Researcher: The target is leucine-rich repeat domain-containing protein from Proteus terrae, possibly one domain of it: MLHQHSTSKSKSKSKSELNLDSADHKEIDSFITSPSLYTVISAYNNQLAHIPIEIEKLTQLQMLDLGHNKINHIIDEIGKLKELQFIYLSDNNLG
The binder is a nanobody, numbered sequentially along the chain, and it starts as: EVQLVESGGGVVQPGGSLRLSCVASRITFGDLDMAWYRQTPGNQRDWLATINQKDKTLYADSVKGRFTVSRDNAKNTVYLQMNSLRPEDTALYYCRDLFFGYWGQGTLVTVSS

Modelled complex:
Amino acid sequence: MLHQHSTSKSKSKSKSELNLDSADHKEIDSFITSPSLYTVISAYNNQLAHIPIEIEKLTQLQMLDLGHNKINHIIDEIGKLKELQFIYLSDNNLG
Amino acid sequence: EVQLVESGGGVVQPGGSLRLSCVASRITFGDLDMAWYRQTPGNQRDWLATINQKDKTLYADSVKGRFTVSRDNAKNTVYLQMNSLRPEDTALYYCRDLFFGYWGQGTLVTVSS
Repeated sequence: MLHQHSTSKSKSKSKSELNLDSADHKEIDSFITSPSLYTVISAYNNQLAHIPIEIEKLTQLQMLDLGHNKINHIIDEIGKLKELQFIYLSDNNLG
Repeated sequence: EVQLVESGGGVVQPGGSLRLSCVASRITFGDLDMAWYRQTPGNQRDWLATINQKDKTLYADSVKGRFTVSRDNAKNTVYLQMNSLRPEDTALYYCRDLFFGYWGQGTLVTVSS
């Protein structure tokens, strides 16, 4: 049985938030080392051309900020993320 | 364009409270998702809280239960109520418009004994 993550009752310390803002990243997949645990990923103001390849593995993700990048299309796998309520793609190449 | 001005920062003792305000100059303020961030010297801005157009909220683990984001669309204002403040909450606090990506200039909060 897979153990249950992300119950909201008693988290004293969590590395469930990944901040990769403003660091000239061209991809962030290599930084997503524990995809099932992240609830927030921010990679604002980088040079990403794509939404992260393994996006569907981010099953606990609630917020994704990819604003100020070079993303040119949204992939269908985003629709599989049932916890994702806050997604931001401002100032990209979605045209 | 959006212009954002934060206010309400100051010096408080640990365990104290502050309420920050962010006033936006925007005709359609009710259409914006708004967020609060903070920054310590030498570090990137850390996300704290988001409030969407329907008043749904999300909080970083570090502030959940202590901070509350709210909005008053009639006043074009977003608030951050900060309770049970700790020395590690000392930072420059920013609001951000998540639709257009504008930032305010920041308001300083210092928590010291």
The structures and the direction of every binding change discussed here are computed, and no measurement has confirmed them.

Researcher: The first step makes D33L + T57F on the starting design. What do the old residues do?

Modeller: Asp33, in CDR1, hydrogen-bonds to the target's Tyr88 and packs against it. Thr57, in CDR2, only grazes the target's Phe86. The pair is predicted to be strongly deleterious, and the model finds no placement it trusts, so there are no new contacts to read. Leucine cannot hydrogen-bond through its side chain, which probably costs the Tyr88 contact, but the two mutations are not separated here. The template stays the starting design.

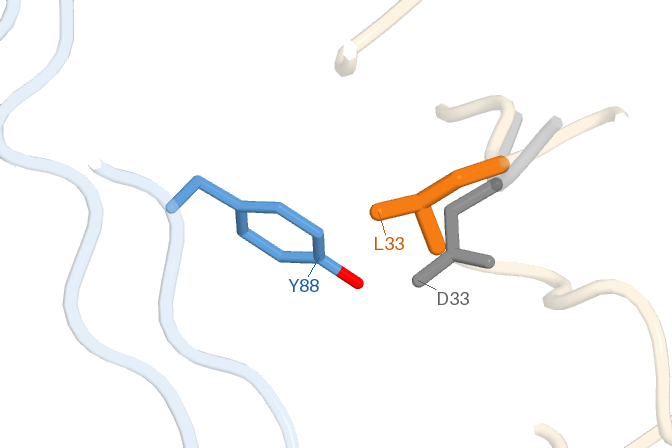
D33L laid onto the template's pose, with the old side chain in gray, the new one in orange and the target's Tyr88 in blue. Throughout, dashed lines are the polar contacts of just the one model drawn; the discussion ignores those that don't recur across predictions.

Researcher: Next is L58V + R96K, again on the starting design.

Modeller: Leu58, in CDR2, packs on the target's Gln62, Met63 and Phe86. Arg96, in CDR3, packs on Tyr44 and forms a salt bridge with Asp65. The calculation strongly disfavors this double mutation, and again the binding pose cannot be relied on. Valine is smaller than leucine and may fill the greasy contact less well. Lysine keeps the positive charge, so charge alone does not explain the loss, and neither mutation can be blamed by itself. The template is unchanged.

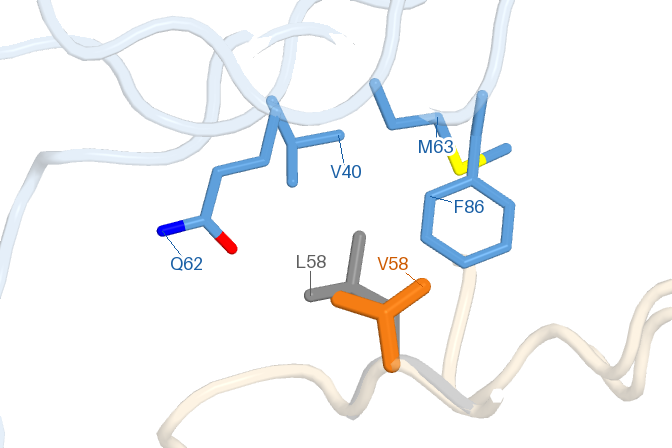
L58V laid onto the template's pose, with the target's Val40, Gln62, Met63 and Phe86.

Researcher: What about D33S alone? Serine is small but still polar.

Modeller: The residue being replaced is the same Asp33, bonded to and packed on the target's Tyr88. On its own, D33S is predicted to be strongly deleterious, with no dependable pose. Serine can still hydrogen-bond, but it is shorter and carries no charge; either difference could matter. The starting design remains the template.

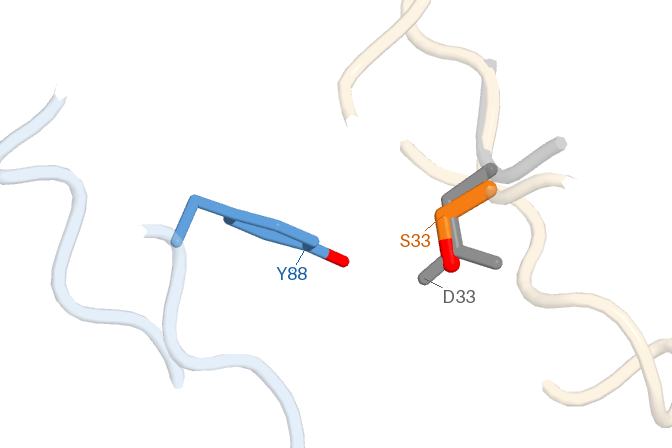
D33S beside the target's Tyr88.

Researcher: The following step is N52D + F99L, one mutation in CDR2 and one in CDR3.

Modeller: Asn52 packs on the target's Phe86, while Phe99 comes only marginally close to Ser90. Together the mutations are strongly disfavored by the calculation, and the model loses confidence in how the binder sits. A charged aspartate is a poor match for the aromatic Phe86, which may contribute, but F99L could contribute too. The template does not move.

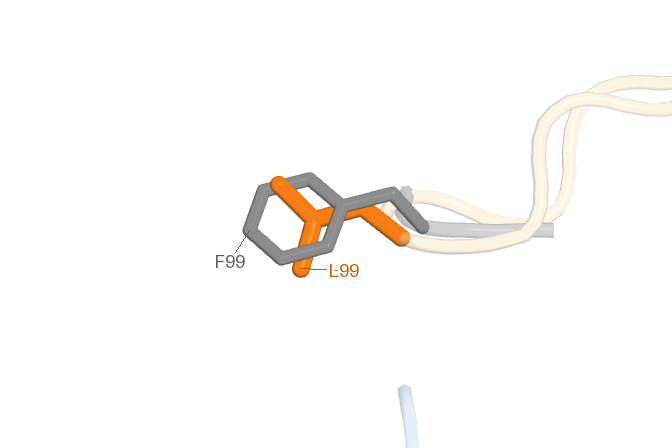
F99L in CDR3, with no target residue close enough to be drawn.

Researcher: Now a large aromatic in CDR1: D33W.

Modeller: It would replace the aspartate that bonds to Tyr88. The prediction is strongly deleterious, once more without a trustworthy pose. Tryptophan is far bulkier than aspartate and has no negative charge, so it is likely a poor substitute in this spot. The starting design is still the template.

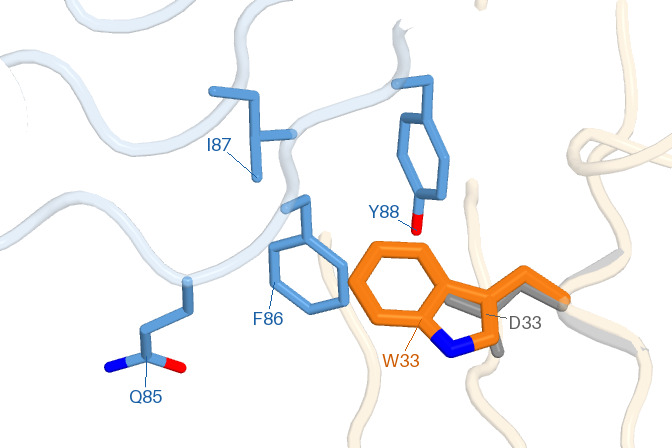
D33W laid onto the template's pose, with the target's Gln85, Phe86, Ile87 and Tyr88.

Researcher: And N52I, which puts a greasy side chain where Asn52 meets Phe86?

Modeller: Asn52 packs on that phenylalanine of the target, so a hydrophobic replacement looks plausible on paper. Even so, N52I comes out strongly disfavored, and no confident arrangement survives. Isoleucine gives up asparagine's polar group, but the template shows no hydrogen bond from Asn52 to the target, so the contacts leave this result unexplained. The template stays.

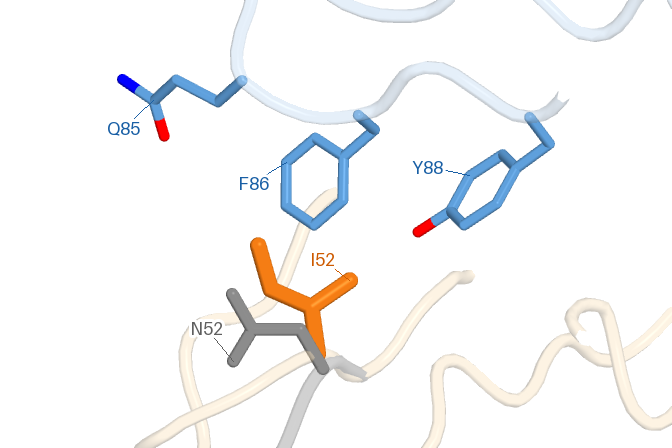
N52I laid onto the template's pose, with the target's Gln85, Phe86 and Tyr88.

Researcher: The next step goes to CDR3 with L98R.

Modeller: Leu98 packs on the target's Tyr88 and does nothing else there. L98R is predicted to be beneficial, by a clear margin. Arg98 still packs on Tyr88, adds Met63, forms a salt bridge with Asp65, and hydrogen-bonds to Ser90 through its backbone. Elsewhere, the binder's Asp46 gains a hydrogen bond to Asn19, Asp61 packs on Glu17, and Trp103 packs on Tyr44. The likely reason is charge: a positive side chain suits the negative Asp65. L98R is carried forward into the template.

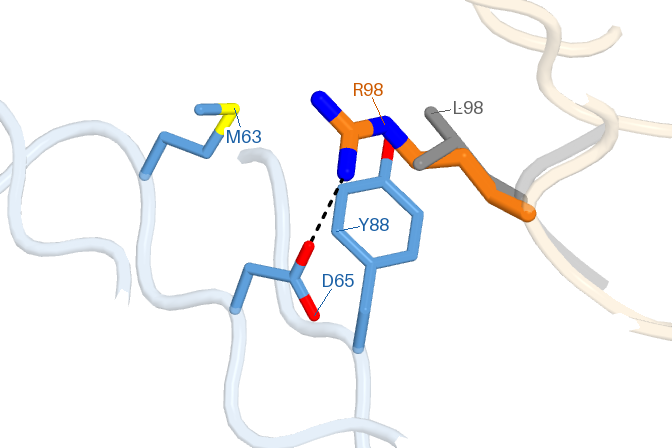
L98R with the target's Met63, Asp65 and Tyr88.

Researcher: On that new template, K56T + G101N.

Modeller: Lys56, in CDR2, hydrogen-bonds to the target's Gln85. Gly101, in CDR3, has no side chain and only brushes Tyr44 and His68. The pair is strongly favored by the calculation. Thr56 gives up the Gln85 bond and packs on Phe86, while Asn101 packs on Tyr44 and hydrogen-bonds to Ser90 and Asp91. Asparagine supplies a polar side chain where glycine had none, a plausible source of the gain, though the step does not show how the two mutations share it. Both enter the template.

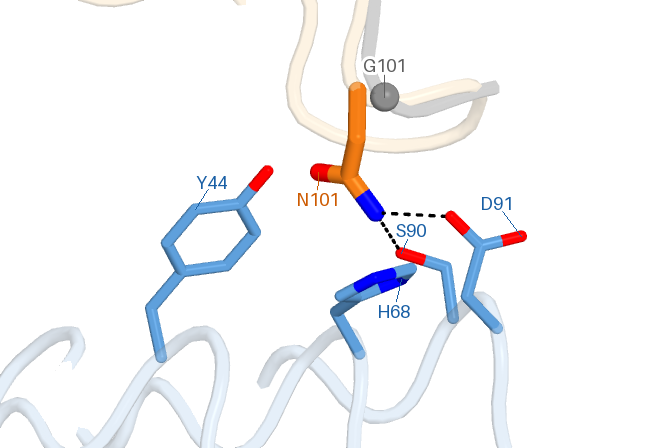
G101N with the target's Tyr44, His68, Ser90 and Asp91.

Researcher: Then come two aromatics in CDR3: R98W + N101Y.

Modeller: Arg98 now holds the Asp65 salt bridge, the packing on Met63 and Tyr88, and the backbone bond to Ser90. Asn101 has the Tyr44, Ser90 and Asp91 contacts just described. This combination is predicted to be strongly deleterious, even though plenty of contact remains. Trp98 packs on Met63, Asp65 and Tyr88 but loses the salt bridge and the backbone bond. Tyr101 packs on Tyr44, Asp65, Gly67 and Ser90 and hydrogen-bonds to Asp65. Meanwhile Arg96 and Trp103 let go of Tyr44. Two bulky rings probably disturb the neighboring residues, but which one matters more is unknown. The template keeps Arg98 and Asn101.

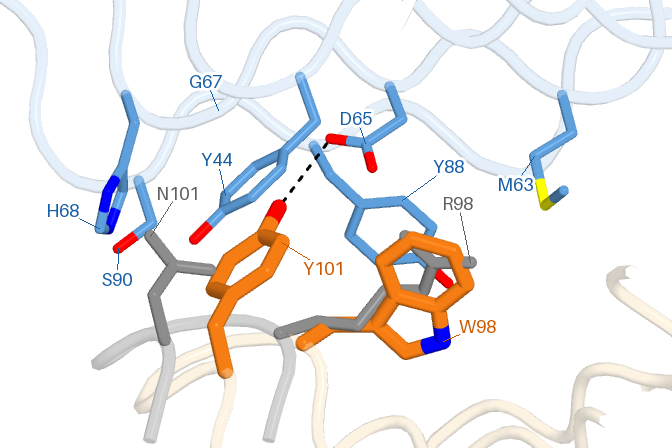
R98W + N101Y with the target's Tyr44, Met63, Asp65, Gly67, His68, Tyr88 and Ser90.

Researcher: What if position 98 alone becomes phenylalanine, R98F?

Modeller: The mutation removes the charge that pairs with Asp65. The calculation favors it nonetheless, by a plain margin. Phe98 packs on Met63, Asp65 and Tyr88 and keeps the backbone hydrogen bond to Ser90. An aromatic ring against Met63 and Tyr88 seems to be worth more here than the salt bridge, and Arg96 still supplies a positive charge to Asp65. R98F joins the template.

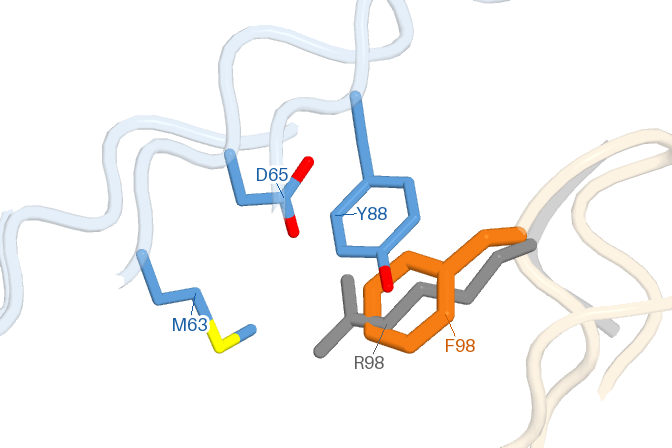
R98F with the target's Met63, Asp65 and Tyr88.

Researcher: Does the improved template change the verdict on D33L, now made alone?

Modeller: Asp33 still bonds to and packs on the target's Tyr88. D33L is again predicted to be strongly deleterious, and the pose is lost with it. Since no other mutation is present, the loss belongs to this one. An uncharged, greasy leucine cannot replace the hydrogen bond to Tyr88. The template is unaltered.

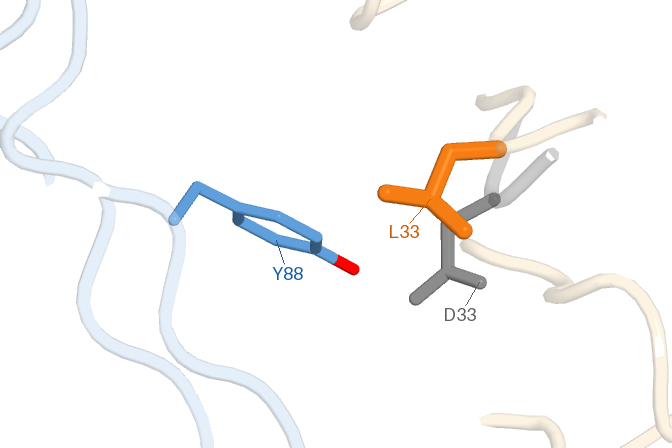
D33L beside the target's Tyr88.

Researcher: At position 101, N101H comes next.

Modeller: Asn101 packs on Tyr44 and bonds to Ser90 and Asp91. Swapping it for histidine is predicted to be neutral. His101 packs on Tyr44 and Gly67 and hydrogen-bonds to the backbone of Ser90, while the bond to Asp91 goes. Gln44's bond to Asn19 and Phe98's backbone bond to Ser90 also disappear. Histidine is polar too, which may be why it substitutes acceptably. With no gain, the template keeps asparagine.

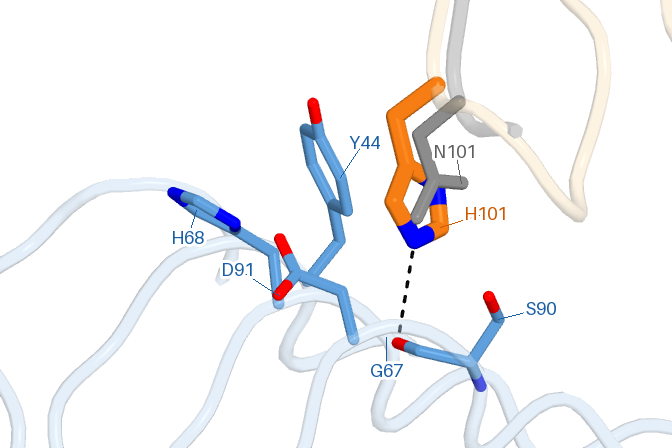
N101H with the target's Tyr44, Gly67, His68, Ser90 and Asp91.

Researcher: And F99W + N101D?

Modeller: In the current template Phe99 hydrogen-bonds to Ser90 through its backbone, and Asn101 makes its usual three contacts. The pair is predicted to be deleterious, plainly though not drastically. Trp99 barely reaches Ser90 and loses the backbone bond. Asp101 bonds to His68 and Ser90 and packs on His68, but leaves Tyr44 and Asp91. A negative side chain near the target's Asp91 is likely unwelcome, though F99W may share the blame. The template stands.

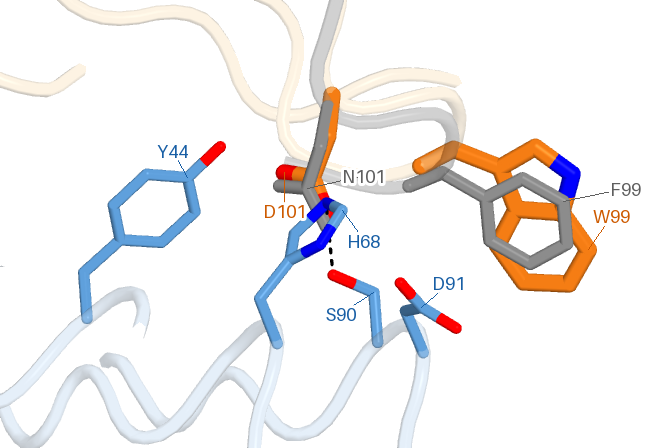
F99W + N101D with the target's Tyr44, His68, Ser90 and Asp91.

Researcher: Next, R96Y, which tests the other arginine contact with Asp65.

Modeller: Arg96 packs on Tyr44 and holds the salt bridge to Asp65. R96Y is strongly disfavored by the calculation. Tyr96 still packs on Tyr44, but the salt bridge is gone. Asp46 picks up one with the target's Lys13, while Gln44 loses its bond to Asn19 and Asn101 its bond to Asp91. The simplest reading is that tyrosine has no positive charge to offer Asp65. Arg96 stays in the template.

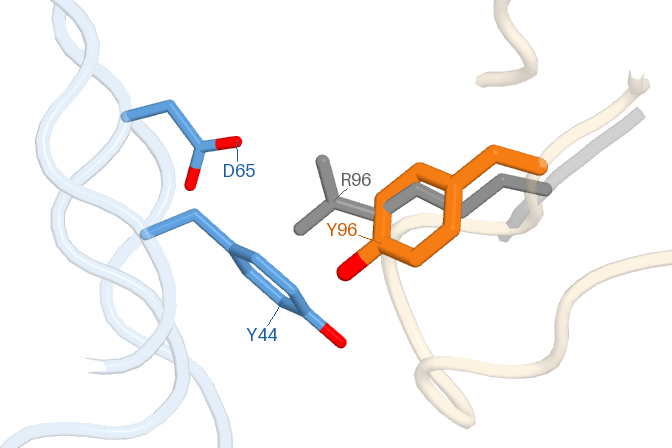
R96Y with the target's Tyr44 and Asp65.

Researcher: F98Y keeps the ring and adds a hydroxyl. How does it compare?

Modeller: Phe98 packs on Met63, Asp65 and Tyr88, with a backbone bond to Ser90. The change to tyrosine is predicted to be neutral. Tyr98 retains the Tyr88 packing and the backbone bond, but no longer packs on Met63 or Asp65. The retained aromatic ring probably accounts for the tolerance. The template keeps phenylalanine.

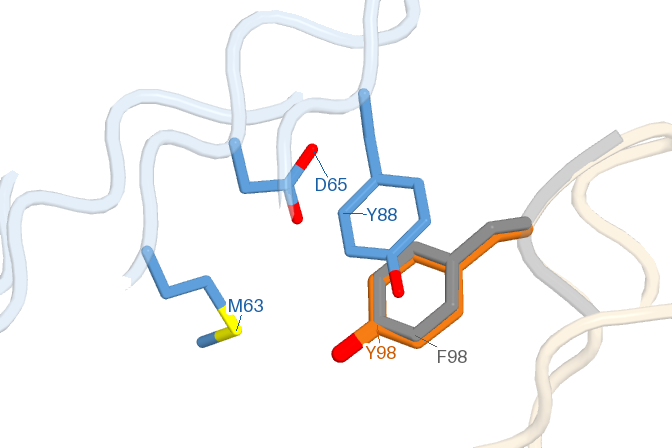
F98Y with the target's Met63, Asp65 and Tyr88.

Researcher: Now Y59L, at the edge of CDR2.

Modeller: Tyr59 has only a marginal contact with the target's Glu17. The calculation sees no meaningful difference for Y59L. Leu59 is equally peripheral, and although Gln44 loses its bond to Asn19, the prediction hardly responds. A residue with so little contact has little to lose. The template is unchanged.

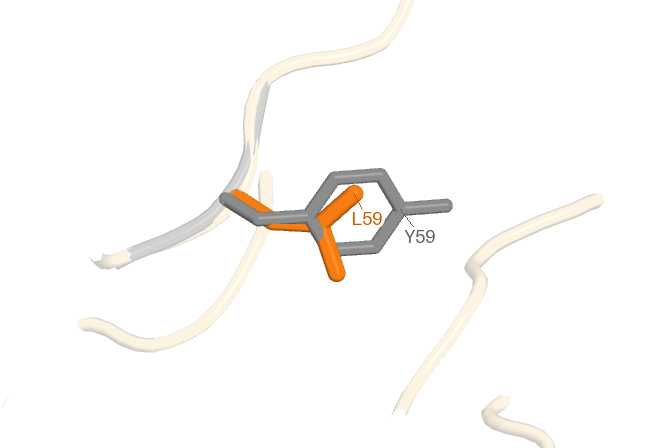
Y59L in CDR2, with no target residue close enough to be drawn.

Researcher: T56S + Y59F stays in the same loop.

Modeller: Thr56 packs on Phe86, and Tyr59 sits at the margin near Glu17. Together the mutations are predicted to be neutral. Ser56 touches Phe86 only lightly, and Phe59 is as marginal as the tyrosine was. Both replacements are close in size to the originals, which fits the small effect. The template keeps Thr56 and Tyr59.

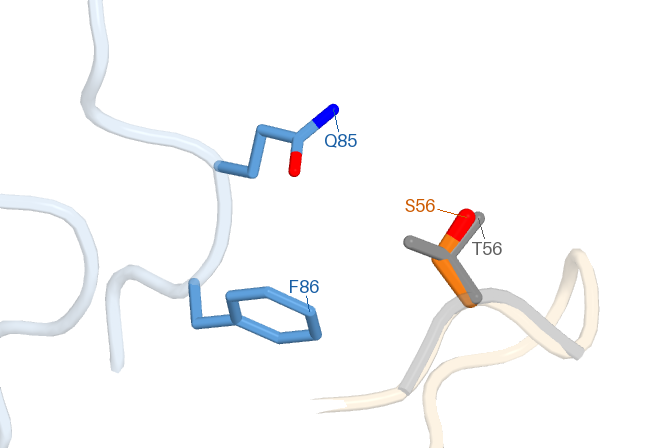
T56S with the target's Gln85 and Phe86.

Researcher: Then D33S returns, this time as D33S + F100Y.

Modeller: Asp33 has its familiar bond and packing with Tyr88, and Phe100, in CDR3, lies just within reach of Asp91. The pair is predicted to be deleterious, by a plain margin. Yet Ser33 keeps both the hydrogen bond and the packing on Tyr88, and Tyr100 is as marginal as before. The listed contacts therefore do not explain the loss; the missing negative charge at position 33 is one possibility. The template holds.

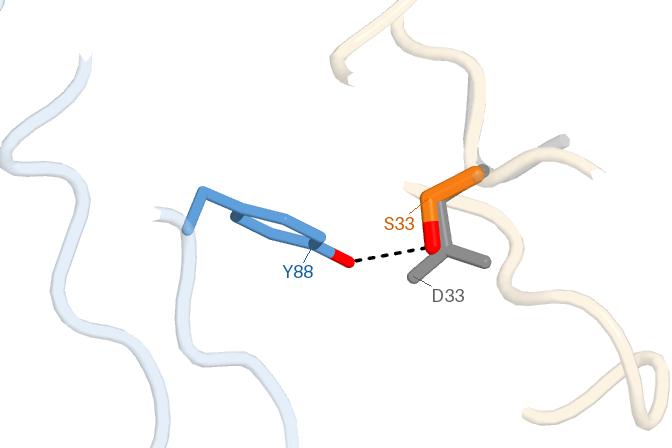
D33S beside the target's Tyr88.

Researcher: And F98I, a greasy side chain without the ring?

Modeller: Phe98 has the Met63, Asp65 and Tyr88 packing plus the backbone bond to Ser90. F98I is predicted to be strongly deleterious. Ile98 packs only on Tyr88, and the backbone bond is lost. Hydrophobicity alone seems insufficient; the flat aromatic ring probably suits this site better. Phe98 remains in the template.

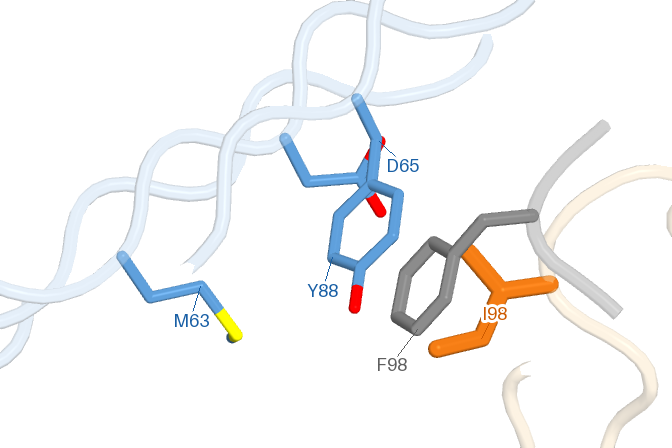
F98I with the target's Met63, Asp65 and Tyr88.

Researcher: Which design does that leave as the overall best?

Modeller: The template with K56T, L98F and G101N relative to the start, position 98 having passed through arginine. It is predicted to be strongly improved over the starting design, and its modelled interface is confident: EVQLVESGGGVVQPGGSLRLSCVASRITFGDLDMAWYRQTPGNQRDWLATINQKDTTLYADSVKGRFTVSRDNAKNTVYLQMNSLRPEDTALYYCRDFFFNYWGQGTLVTVSS

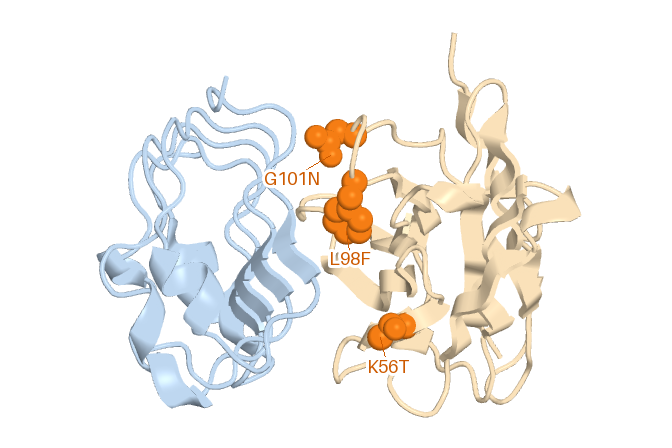
The whole final complex, with the target in pale blue, the binder in pale orange and the side chains that differ from the start as orange spheres.

Researcher: What does this target want from a binder, then?

Modeller: The predictions favor keeping Asp33 against the target's Tyr88. Leucine, tryptophan and serine all fare worse there, and serine does so even when its contacts survive. They also favor Arg96 facing Asp65: tyrosine loses the salt bridge and ranks far worse, while lysine appears only alongside L58V, so its own effect is open.

Position 98 wants an aromatic ring over Met63 and Tyr88. Phenylalanine and tyrosine score alike, arginine is workable but weaker in the prediction, and isoleucine is strongly disfavored. Tryptophan is unresolved, because it comes only with N101Y.

Position 101 suits a polar, uncharged side chain near Tyr44, Ser90 and Asp91. Asparagine arrives in a strongly favored pair and histidine matches it. Aspartate and tyrosine appear only in disfavored pairs, so caution fits better than a firm rule.

Around Phe86, Asn52 is best left alone, since isoleucine is strongly disfavored. Leu58 packs well, and its one replacement, valine, is tested only in a losing pair. Position 56 accepts small residues such as threonine or serine, and position 59 is tolerant.

In the framework, Gln44, Arg45, Trp47, Asp61 and Trp103 also contact the target, but no step mutates them, so their importance is untested. What to avoid is clearer: losing the charge at 33 or 96, or trading the ring at 98 for a merely greasy side chain.